# Reading a minibinder interface on a tick thioredoxin-like protein

The target is a thioredoxin-like fold domain-containing protein from Ixodidae, the hard ticks: MDLFRGKTLLKKDGTTISADGALRNKRLICIYFAAQWCPPCRNRTTRLLDTQVVFVSSDRNANDMSAYVKSDHEDWPALPYGDALQAGLRARYKVAGIPTLVVVKADGALVSTNGRPDVQTKGYKAFKDWLSCI

The starting design is a 65-residue minibinder: MSENKAQIRLAYQILAHSQFIIAYYQYDLAKESGKSGLSKEEFEKELKKKFKELEKEMEEELAKQ

Predicted complex (target, then binder):
């Protein structure tokens, strides 16, 4: 995975995983640009064979609620806040705001910039459609 | 778990998280503008209702598999 080469991702429990380990054998990467704050989100990690969600925080330091509820988001591996790759990913995929779900192939080639609307309208079939394109 | 069931659960997780972010920013903007709106307690109660609806839809889709 070239996008995250050499990166270490943060897990919810405070431990880390290499990006290579998190993205190994994944055909589809869902880059989720959002705030880490979500107190009512208590879902267990759902692992897909071909797809991995990677969390990218939109805010480095201006969100006091993110500090209190960081542990309450889904256990998606996250780019550590403050990492310069955050801005690079926003520029590459023209991300304007949050929440935004950008769907890419393992090599970083764009599949969809409208992942959230697609999931809203198609549900789980959005994943089927995206996988059929690769 | 079938791949369809895993995808159904992930779709729910994405929608729940993103819907929370959207709703919170809407609530936060209304509060800062001084407009009449829900109290924090009322906002959280309405958000829990939305999450229960999403969970129900997820469970219904899981049951079809």
């Amino acid at each position: 995975m070239d996008l995250f080469r050499g990166k270490t991702l943060l897990k919810k429990d405070g431990t880390t995983i290499s990006a290579d380990g998190a993205l190994r054998n994944k055909r589809l990467i869902c880059i989720y640009f959002a705030a880490q704050w979500c107190p009512p989100c208590r879902n267990r990690t759902t692992r897909l064979l071909d797809t991995q969600v990677v969390f990218v925080s939109s805010d480095r330091n201006a969100n006091d609620m993110s500090a209190y509820v960081k542990s309450d988001h889904e256990d998606w591996p996250a780019l550590p806040y403050g990492d310069a790759l955050q801005a690079g990913l926003r520029a590459r995929y023209k991300v304007a705001g949050i929440p935004t779900l950008v769907v890419v192939k393992a090599d970083g080639a764009l599949v969809s910039t409208n992942g959230r609307p697609d999931v809203q309208t198609k549900g789980y079939k959005a994943f089927k459609d995206w996988l059929s394109c690769i | 778990m079938s791949e369809n069931k895993a995808q159904i659960r992930l779709a729910y997780q994405i929608l729940a998280h993103s819907q929370f972010i959207i709703a919170y920013y809407q609530y936060d903007l209304a509060k800062e503008s001084g407009k009449s709106g829900l109290s924090k307690e009322e906002f959280e109660k309405e958000l829990k209702k939305k999450f229960k609806e999403l969970e129900k839809e997820m469970e219904e889709e899981l049951a079809k598999q």

The binder lays its first helix across a largely hydrophobic surface formed by target Y32, V53, W76 and L101. Early turns of this helix meet target L48, Y124, F127 and K128, while later turns sit between the target loop running from A35 to C41 and another carrying I98 and P99.

All structures and changes in binding described here are computed predictions, not lab measurements. Each candidate carries one or two substitutions made on the parent, the best design so far.

## Helix 1 against Y124 and F127

Problem: Does changing N to D at position 4 and A to L at position 11 improve binding, or is it a liability?

Solution: It's predicted to be a large liability. Binder D4 hydrogen-bonds to target Y124, where N4 bonded to K128. Binder A11 only grazes the target, whereas L11 presses against target V119, Y124, F127 and W130. Leucine may be too bulky for this close approach, but the two effects cannot be separated. The starting design remains the parent.

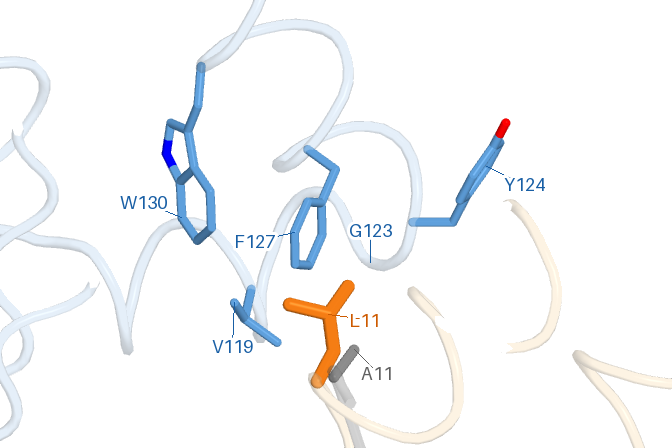
A to L at position 11, with the old side chain gray, the new one orange, and target V119, G123, Y124, F127 and W130 blue. Dashes in these pictures mark polar contacts in a single prediction; some don't hold up in repeat predictions, and the text doesn't count them.

Problem: Classify the effect of Q to L at position 7 on affinity: enhancing, neutral, or detrimental?

Solution: Neutral, in the prediction, so the parent stays. Leucine keeps glutamine's contacts with target L48, Y124 and F127 but gives up K128, hydrogen bond included. Nonpolar packing may make up for the missing bond.

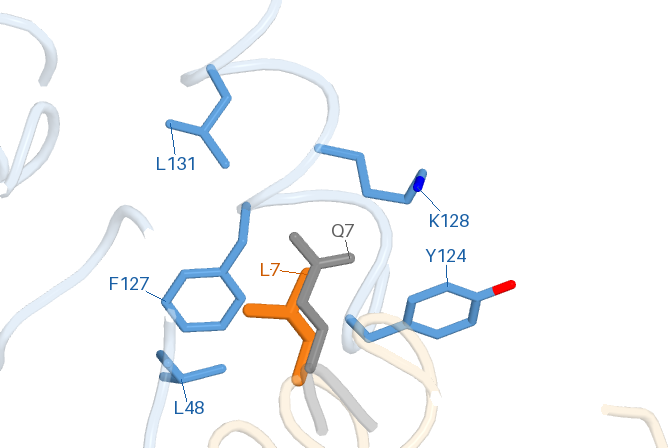
Q to L at position 7, beside target L48, Y124, F127 and K128.

## The middle of helix 1

Problem: Does Q to S at position 13, together with H to R at position 17, tend to improve or spoil binding?

Solution: It improves predicted binding, and this candidate becomes the parent. Binder S13 drops glutamine's hydrogen bonds to target T46 and the R44 backbone but still touches E74 and W76. Binder R17 trades histidine's hydrogen bond to target Y32 for bonds to the A35 and Q36 backbone, plus a salt bridge with E74. A long, positive side chain plausibly suits a site offering backbone carbonyls and an acid, though this pair alone cannot assign the credit.

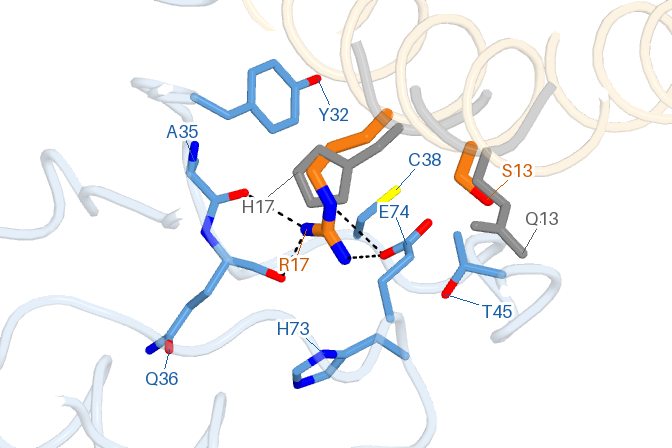
H to R at position 17 and Q to S at position 13, with target Y32, A35, Q36 and E74.

Problem: Do I to F at position 8 and L to M at position 15 improve binding, or are they a liability?

Solution: They're a large predicted liability. In the parent, binder I8 rests on target Y124, and binder L15 on target V119 and Q120. The candidate cannot be placed reliably on the target, so there are no new contacts to show which substitution is responsible.

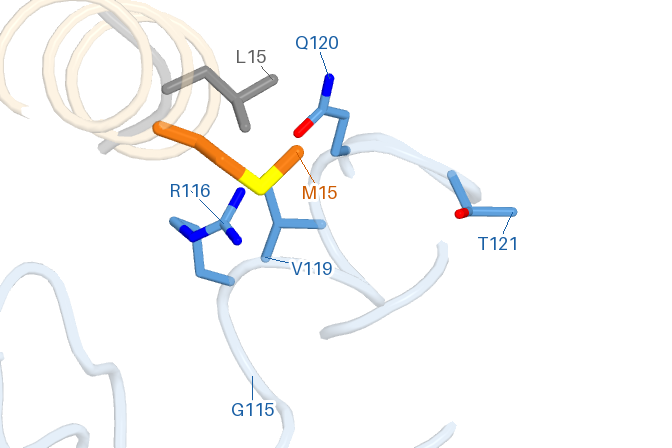
L to M at position 15, laid onto the parent's pose near target R116, V119 and Q120.

## Between the A35 and P99 loops

Problem: Is I to V at position 21 enhancing, neutral, or detrimental for affinity?

Solution: Detrimental, as modelled. Binder I21 spans two target loops, touching A34 and A35 on one side and I98 and P99 on the other. Valine, one carbon smaller, reaches only I98 and P99, which suggests that bridging the gap matters.

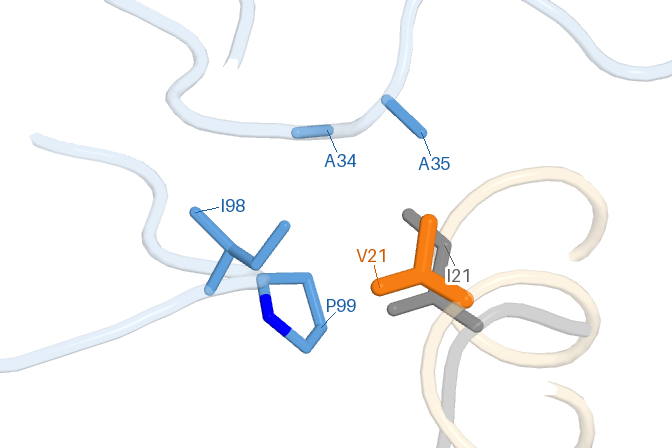
I to V at position 21, among target A34, A35, I98 and P99.

Problem: Would I to S at position 21 tend to improve or spoil binding?

Solution: It's expected to spoil it. Serine hydrogen-bonds to the backbone of target A35 and still touches P99, but loses the packing against A34, A35 and I98. The polar bond apparently does not repay the lost hydrophobic bulk.

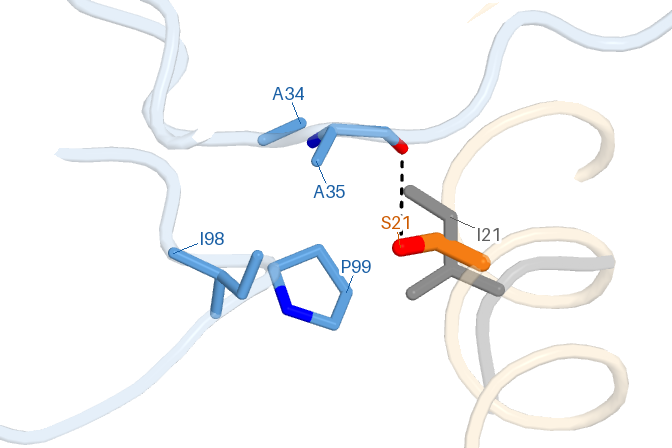
I to S at position 21, among target A34, A35, I98 and P99.

Problem: Does pairing Y to Q at position 12 with I to Y at position 21 improve binding, or is it a liability?

Solution: It's a severe liability in the prediction. Binder Y12 has no consistent partner in the parent, while I21 fits between the loops. Tyrosine may overfill that space, but no dependable binding arrangement emerges to check this, and position 12 could contribute.

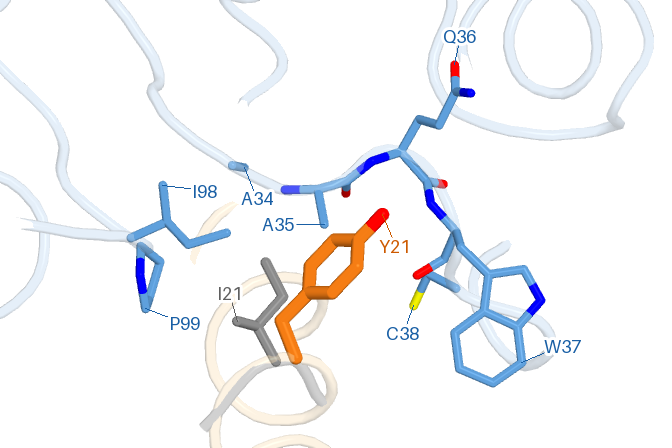
I to Y at position 21, laid onto the parent's pose beside target A35, W37, I98 and P99.

## Along the flanks of helix 1

Problem: Classify Q to M at position 7: enhancing, neutral, or detrimental?

Solution: Neutral for computed affinity, and the parent keeps glutamine. Methionine lies against target Y124, F127 and K128, without the L48 contact or the hydrogen bond to K128. As with leucine, that bond looks replaceable.

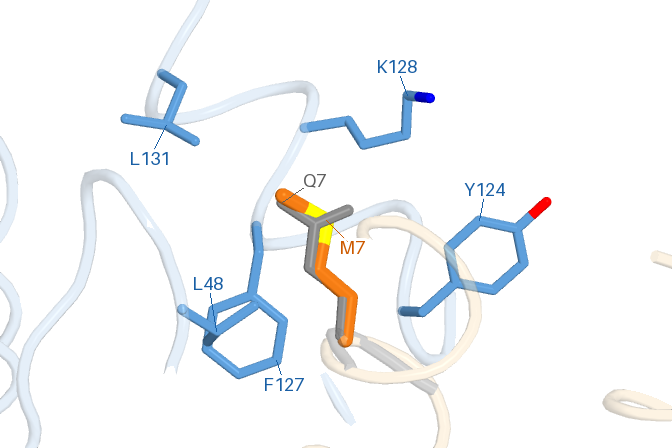
Q to M at position 7, beside target L48, Y124, F127 and K128.

Problem: Do R to Y at position 9 and L to F at position 15 tend to improve or spoil binding?

Solution: They're predicted to spoil it badly. The binder adopts a different pose: position 9 moves from target R44 to G123 and Y124, and position 15 leaves target V119 and Q120 for P40, R44, P99 and L101. Both rings find partners, but seemingly at the expense of the original fit, and neither can be blamed alone.

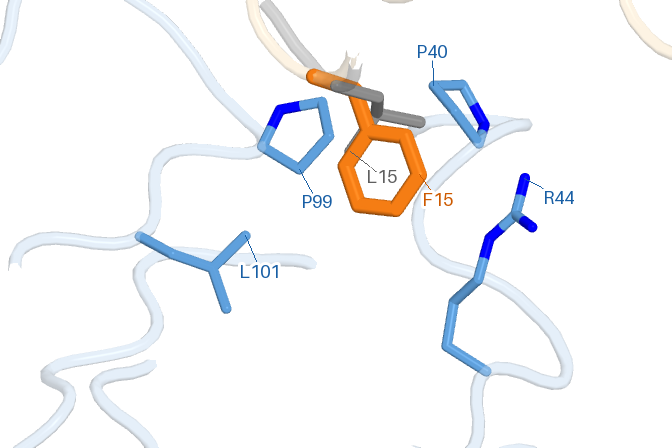
L to F at position 15, with the parent laid onto the new pose near target P40, R44, P99 and L101.

## Around I98 and W37

Problem: Does Y to Q at position 25 improve binding, or is it a liability?

Solution: It improves modelled binding. Binder Y25 has no lasting contact with the target, whereas Q25 hydrogen-bonds to the backbone of target I98. The flexible amide probably reaches a partner that the rigid ring cannot. On helix 2, binder M58 also gains contact with target R44. The new parent carries S13, R17 and Q25.

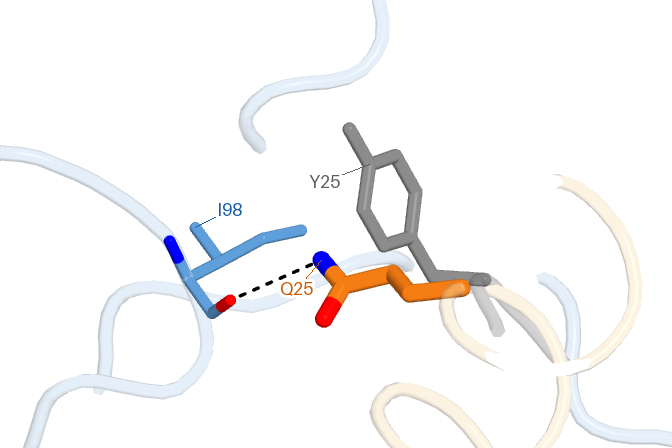
Y to Q at position 25, next to target I98.

Problem: On this parent, is I to V at position 21 enhancing, neutral, or detrimental?

Solution: Detrimental to predicted affinity again. Valine holds on to target I98 and P99 but loses A34 and A35. The nearby binder Q25 does not appear to relieve the need for isoleucine's reach.

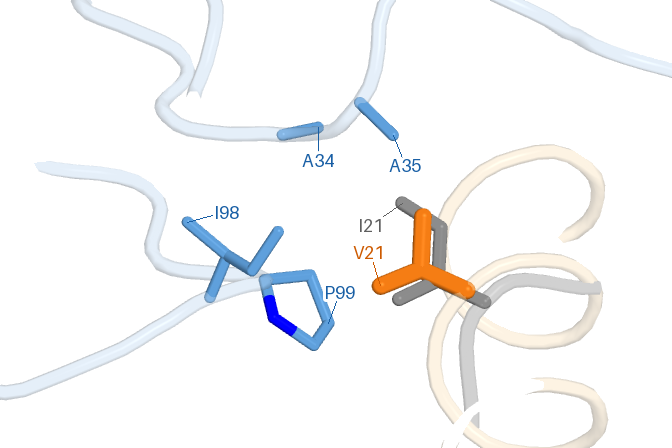
I to V at position 21, with target A34, A35, I98 and P99.

Problem: Would A to L at position 11, with Y to H at position 24, tend to improve or spoil binding?

Solution: The pair is expected to spoil it greatly. Binder A11 sits against target G123, while L11 meets V119, Y124 and F127 instead, and binder Q7 loses its hold on target Y124 and K128. Binder H24 gives up tyrosine's packing on target W37 and only brushes Q36. Both candidates containing L11 fare very poorly, hinting that this spot needs a small residue, although neither tests it alone.

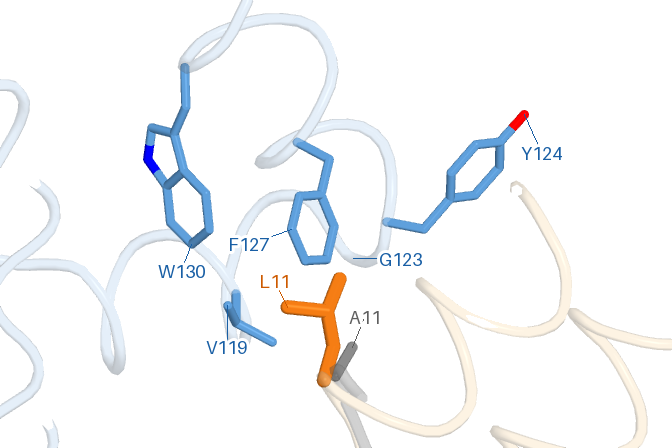
A to L at position 11, facing target V119, G123, Y124, F127 and W130.

Problem: Does D to E at position 28 improve binding, or is it a liability?

Solution: It's a predicted liability. Neither acid makes a stable contact with the target. Elsewhere, binder R17 loses its bond to the backbone of target A35, but the contacts do not explain how an extra methylene at position 28 would cause this.

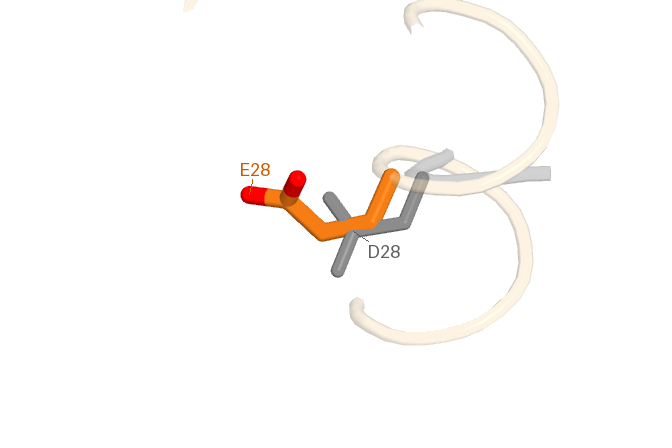
D to E at position 28, with no target residue near enough to draw.

## The Y32 surface and its rim

Problem: Classify the effect of I to L at position 14: enhancing, neutral, or detrimental?

Solution: Strongly detrimental, as computed. Binder I14 nestles against target Y32, W76 and L101. With leucine the pose shifts, and position 14 keeps no regular contact. The two side chains are the same size, so the position of the branch probably matters.

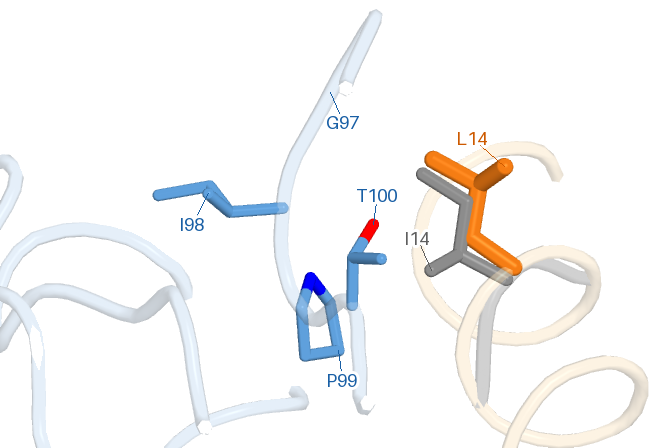
I to L at position 14, with the parent laid onto the new pose near target G97, I98, P99 and T100.

Problem: Do F to Y at position 20 and I to V at position 21 tend to improve or spoil binding?

Solution: They spoil predicted binding. Binder Y20 covers target W37, C38, P39 and P40 just as phenylalanine does, while binder V21 again loses target A34 and A35. Valine alone is already unfavorable, so it could account for the result.

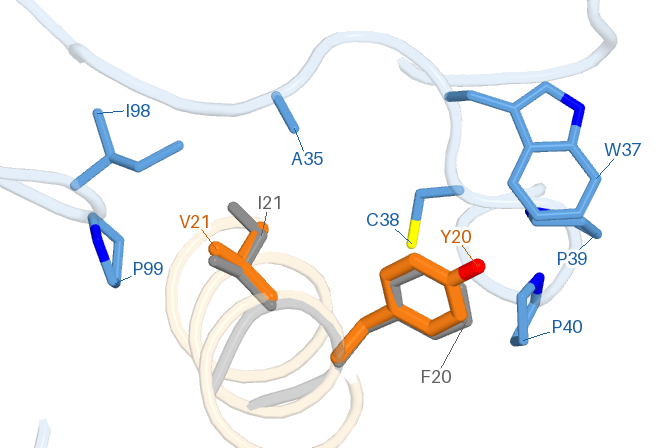
F to Y at position 20 and I to V at position 21, with target A35, W37, P39, P40, I98 and P99.

Problem: Does Y to K at position 24 improve binding, or is it a liability?

Solution: It's a liability in the model. Binder Y24 leans on target W37, and lysine finds no steady partner. An aromatic ring likely suits the broad face of tryptophan better than a flexible, charged chain does.

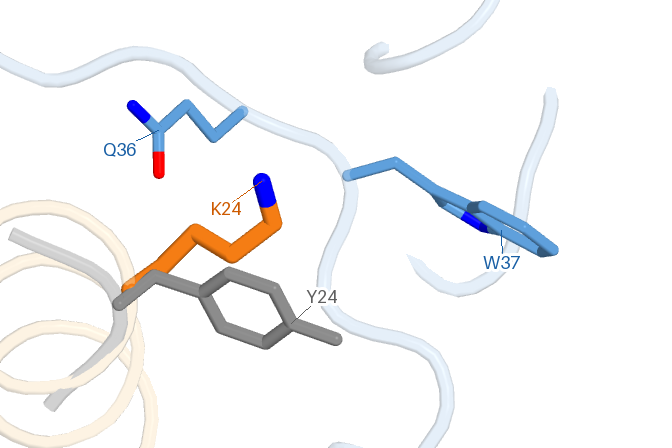
Y to K at position 24, beside target Q36 and W37.

Problem: Is R to H at position 17 enhancing, neutral, or detrimental for affinity?

Solution: Detrimental, by prediction. Histidine regains its hydrogen bond to target Y32 but loses the E74 salt bridge, the backbone bonds to A35 and Q36, and the packing on C41 and F55. Because binder S13 stays in place, this reversal isolates arginine's value in the current parent.

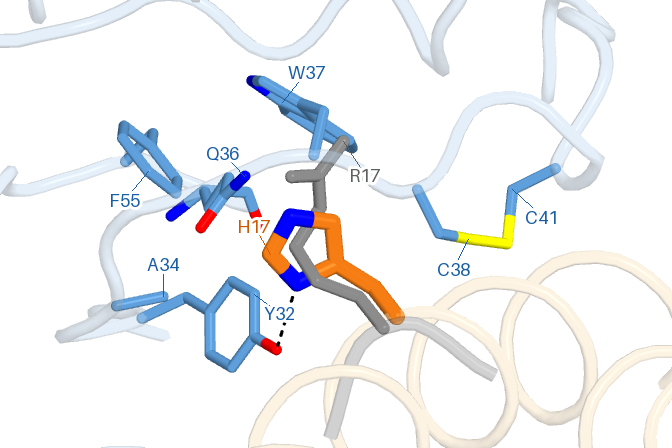
R to H at position 17, among target Y32, Q36, C41 and F55.

Problem: Would Q to L at position 7, combined with I to L at position 14, tend to improve or spoil binding?

Solution: It's expected to spoil it, so the parent stands. Binder L7 loses target K128, while L14 this time keeps the packing on target Y32, W76 and L101 but lacks the backbone hydrogen bond with Y32. Binder R17 gains a salt bridge with target D72 and loses its bonds to A35 and Q36. Since L7 alone is neutral on an earlier parent, L14 is the likelier cause, though why the loss is milder than with L14 alone is unclear.

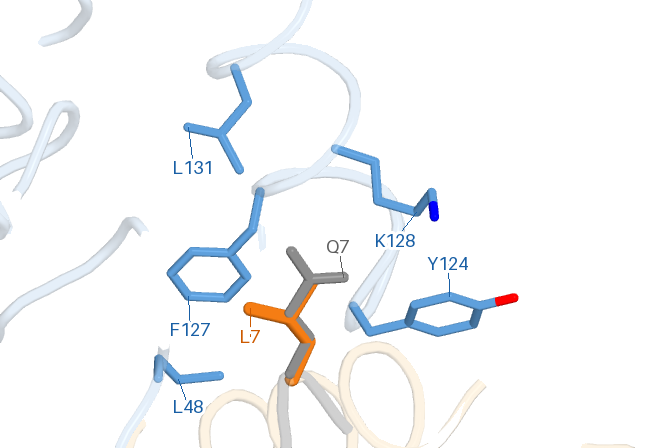
Q to L at position 7, near target L48, Y124, F127 and K128.

## The whole interface

The best design overall is: MSENKAQIRLAYSILARSQFIIAYQQYDLAKESGKSGLSKEEFEKELKKKFKELEKEMEEELAKQ

It carries Q to S at position 13, H to R at position 17 and Y to Q at position 25. It is predicted to bind better than the starting design, and its interface is modelled with confidence.

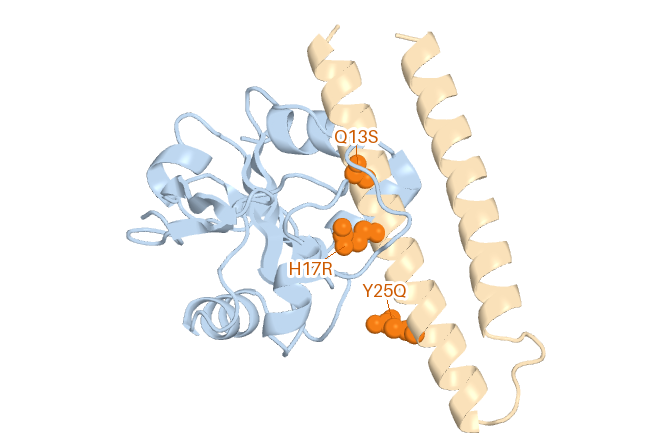
The final complex, with the target pale blue, the binder pale orange, and the side chains changed from the start as orange spheres.

The predictions favor a helix with a closely fitted hydrophobic face. Binder position 14 prefers isoleucine to leucine against target Y32, W76 and L101, and position 21 prefers isoleucine, apparently to bridge the A35 and P99 loops. Binder F20 and Y24 lay aromatic rings on the target's W37 loop. Binder L10 and L15 extend the packing, though neither is varied alone.

Among polar groups, the predictions favor those that reach the target's backbone: arginine at binder position 17, which also pairs with target E74, and glutamine at position 25. Serine at position 13 comes along without a test of its own, and position 7 accepts glutamine, leucine or methionine.

They argue against shrinking position 21, putting lysine at 24 and, for unexplained reasons, lengthening D28. Larger side chains at positions 8, 11, 15 and 21 also look risky, though that evidence comes only from paired substitutions. On this target, predicted binding gains from keeping the hydrophobic fit intact and placing hydrogen bonds along the loops beside it.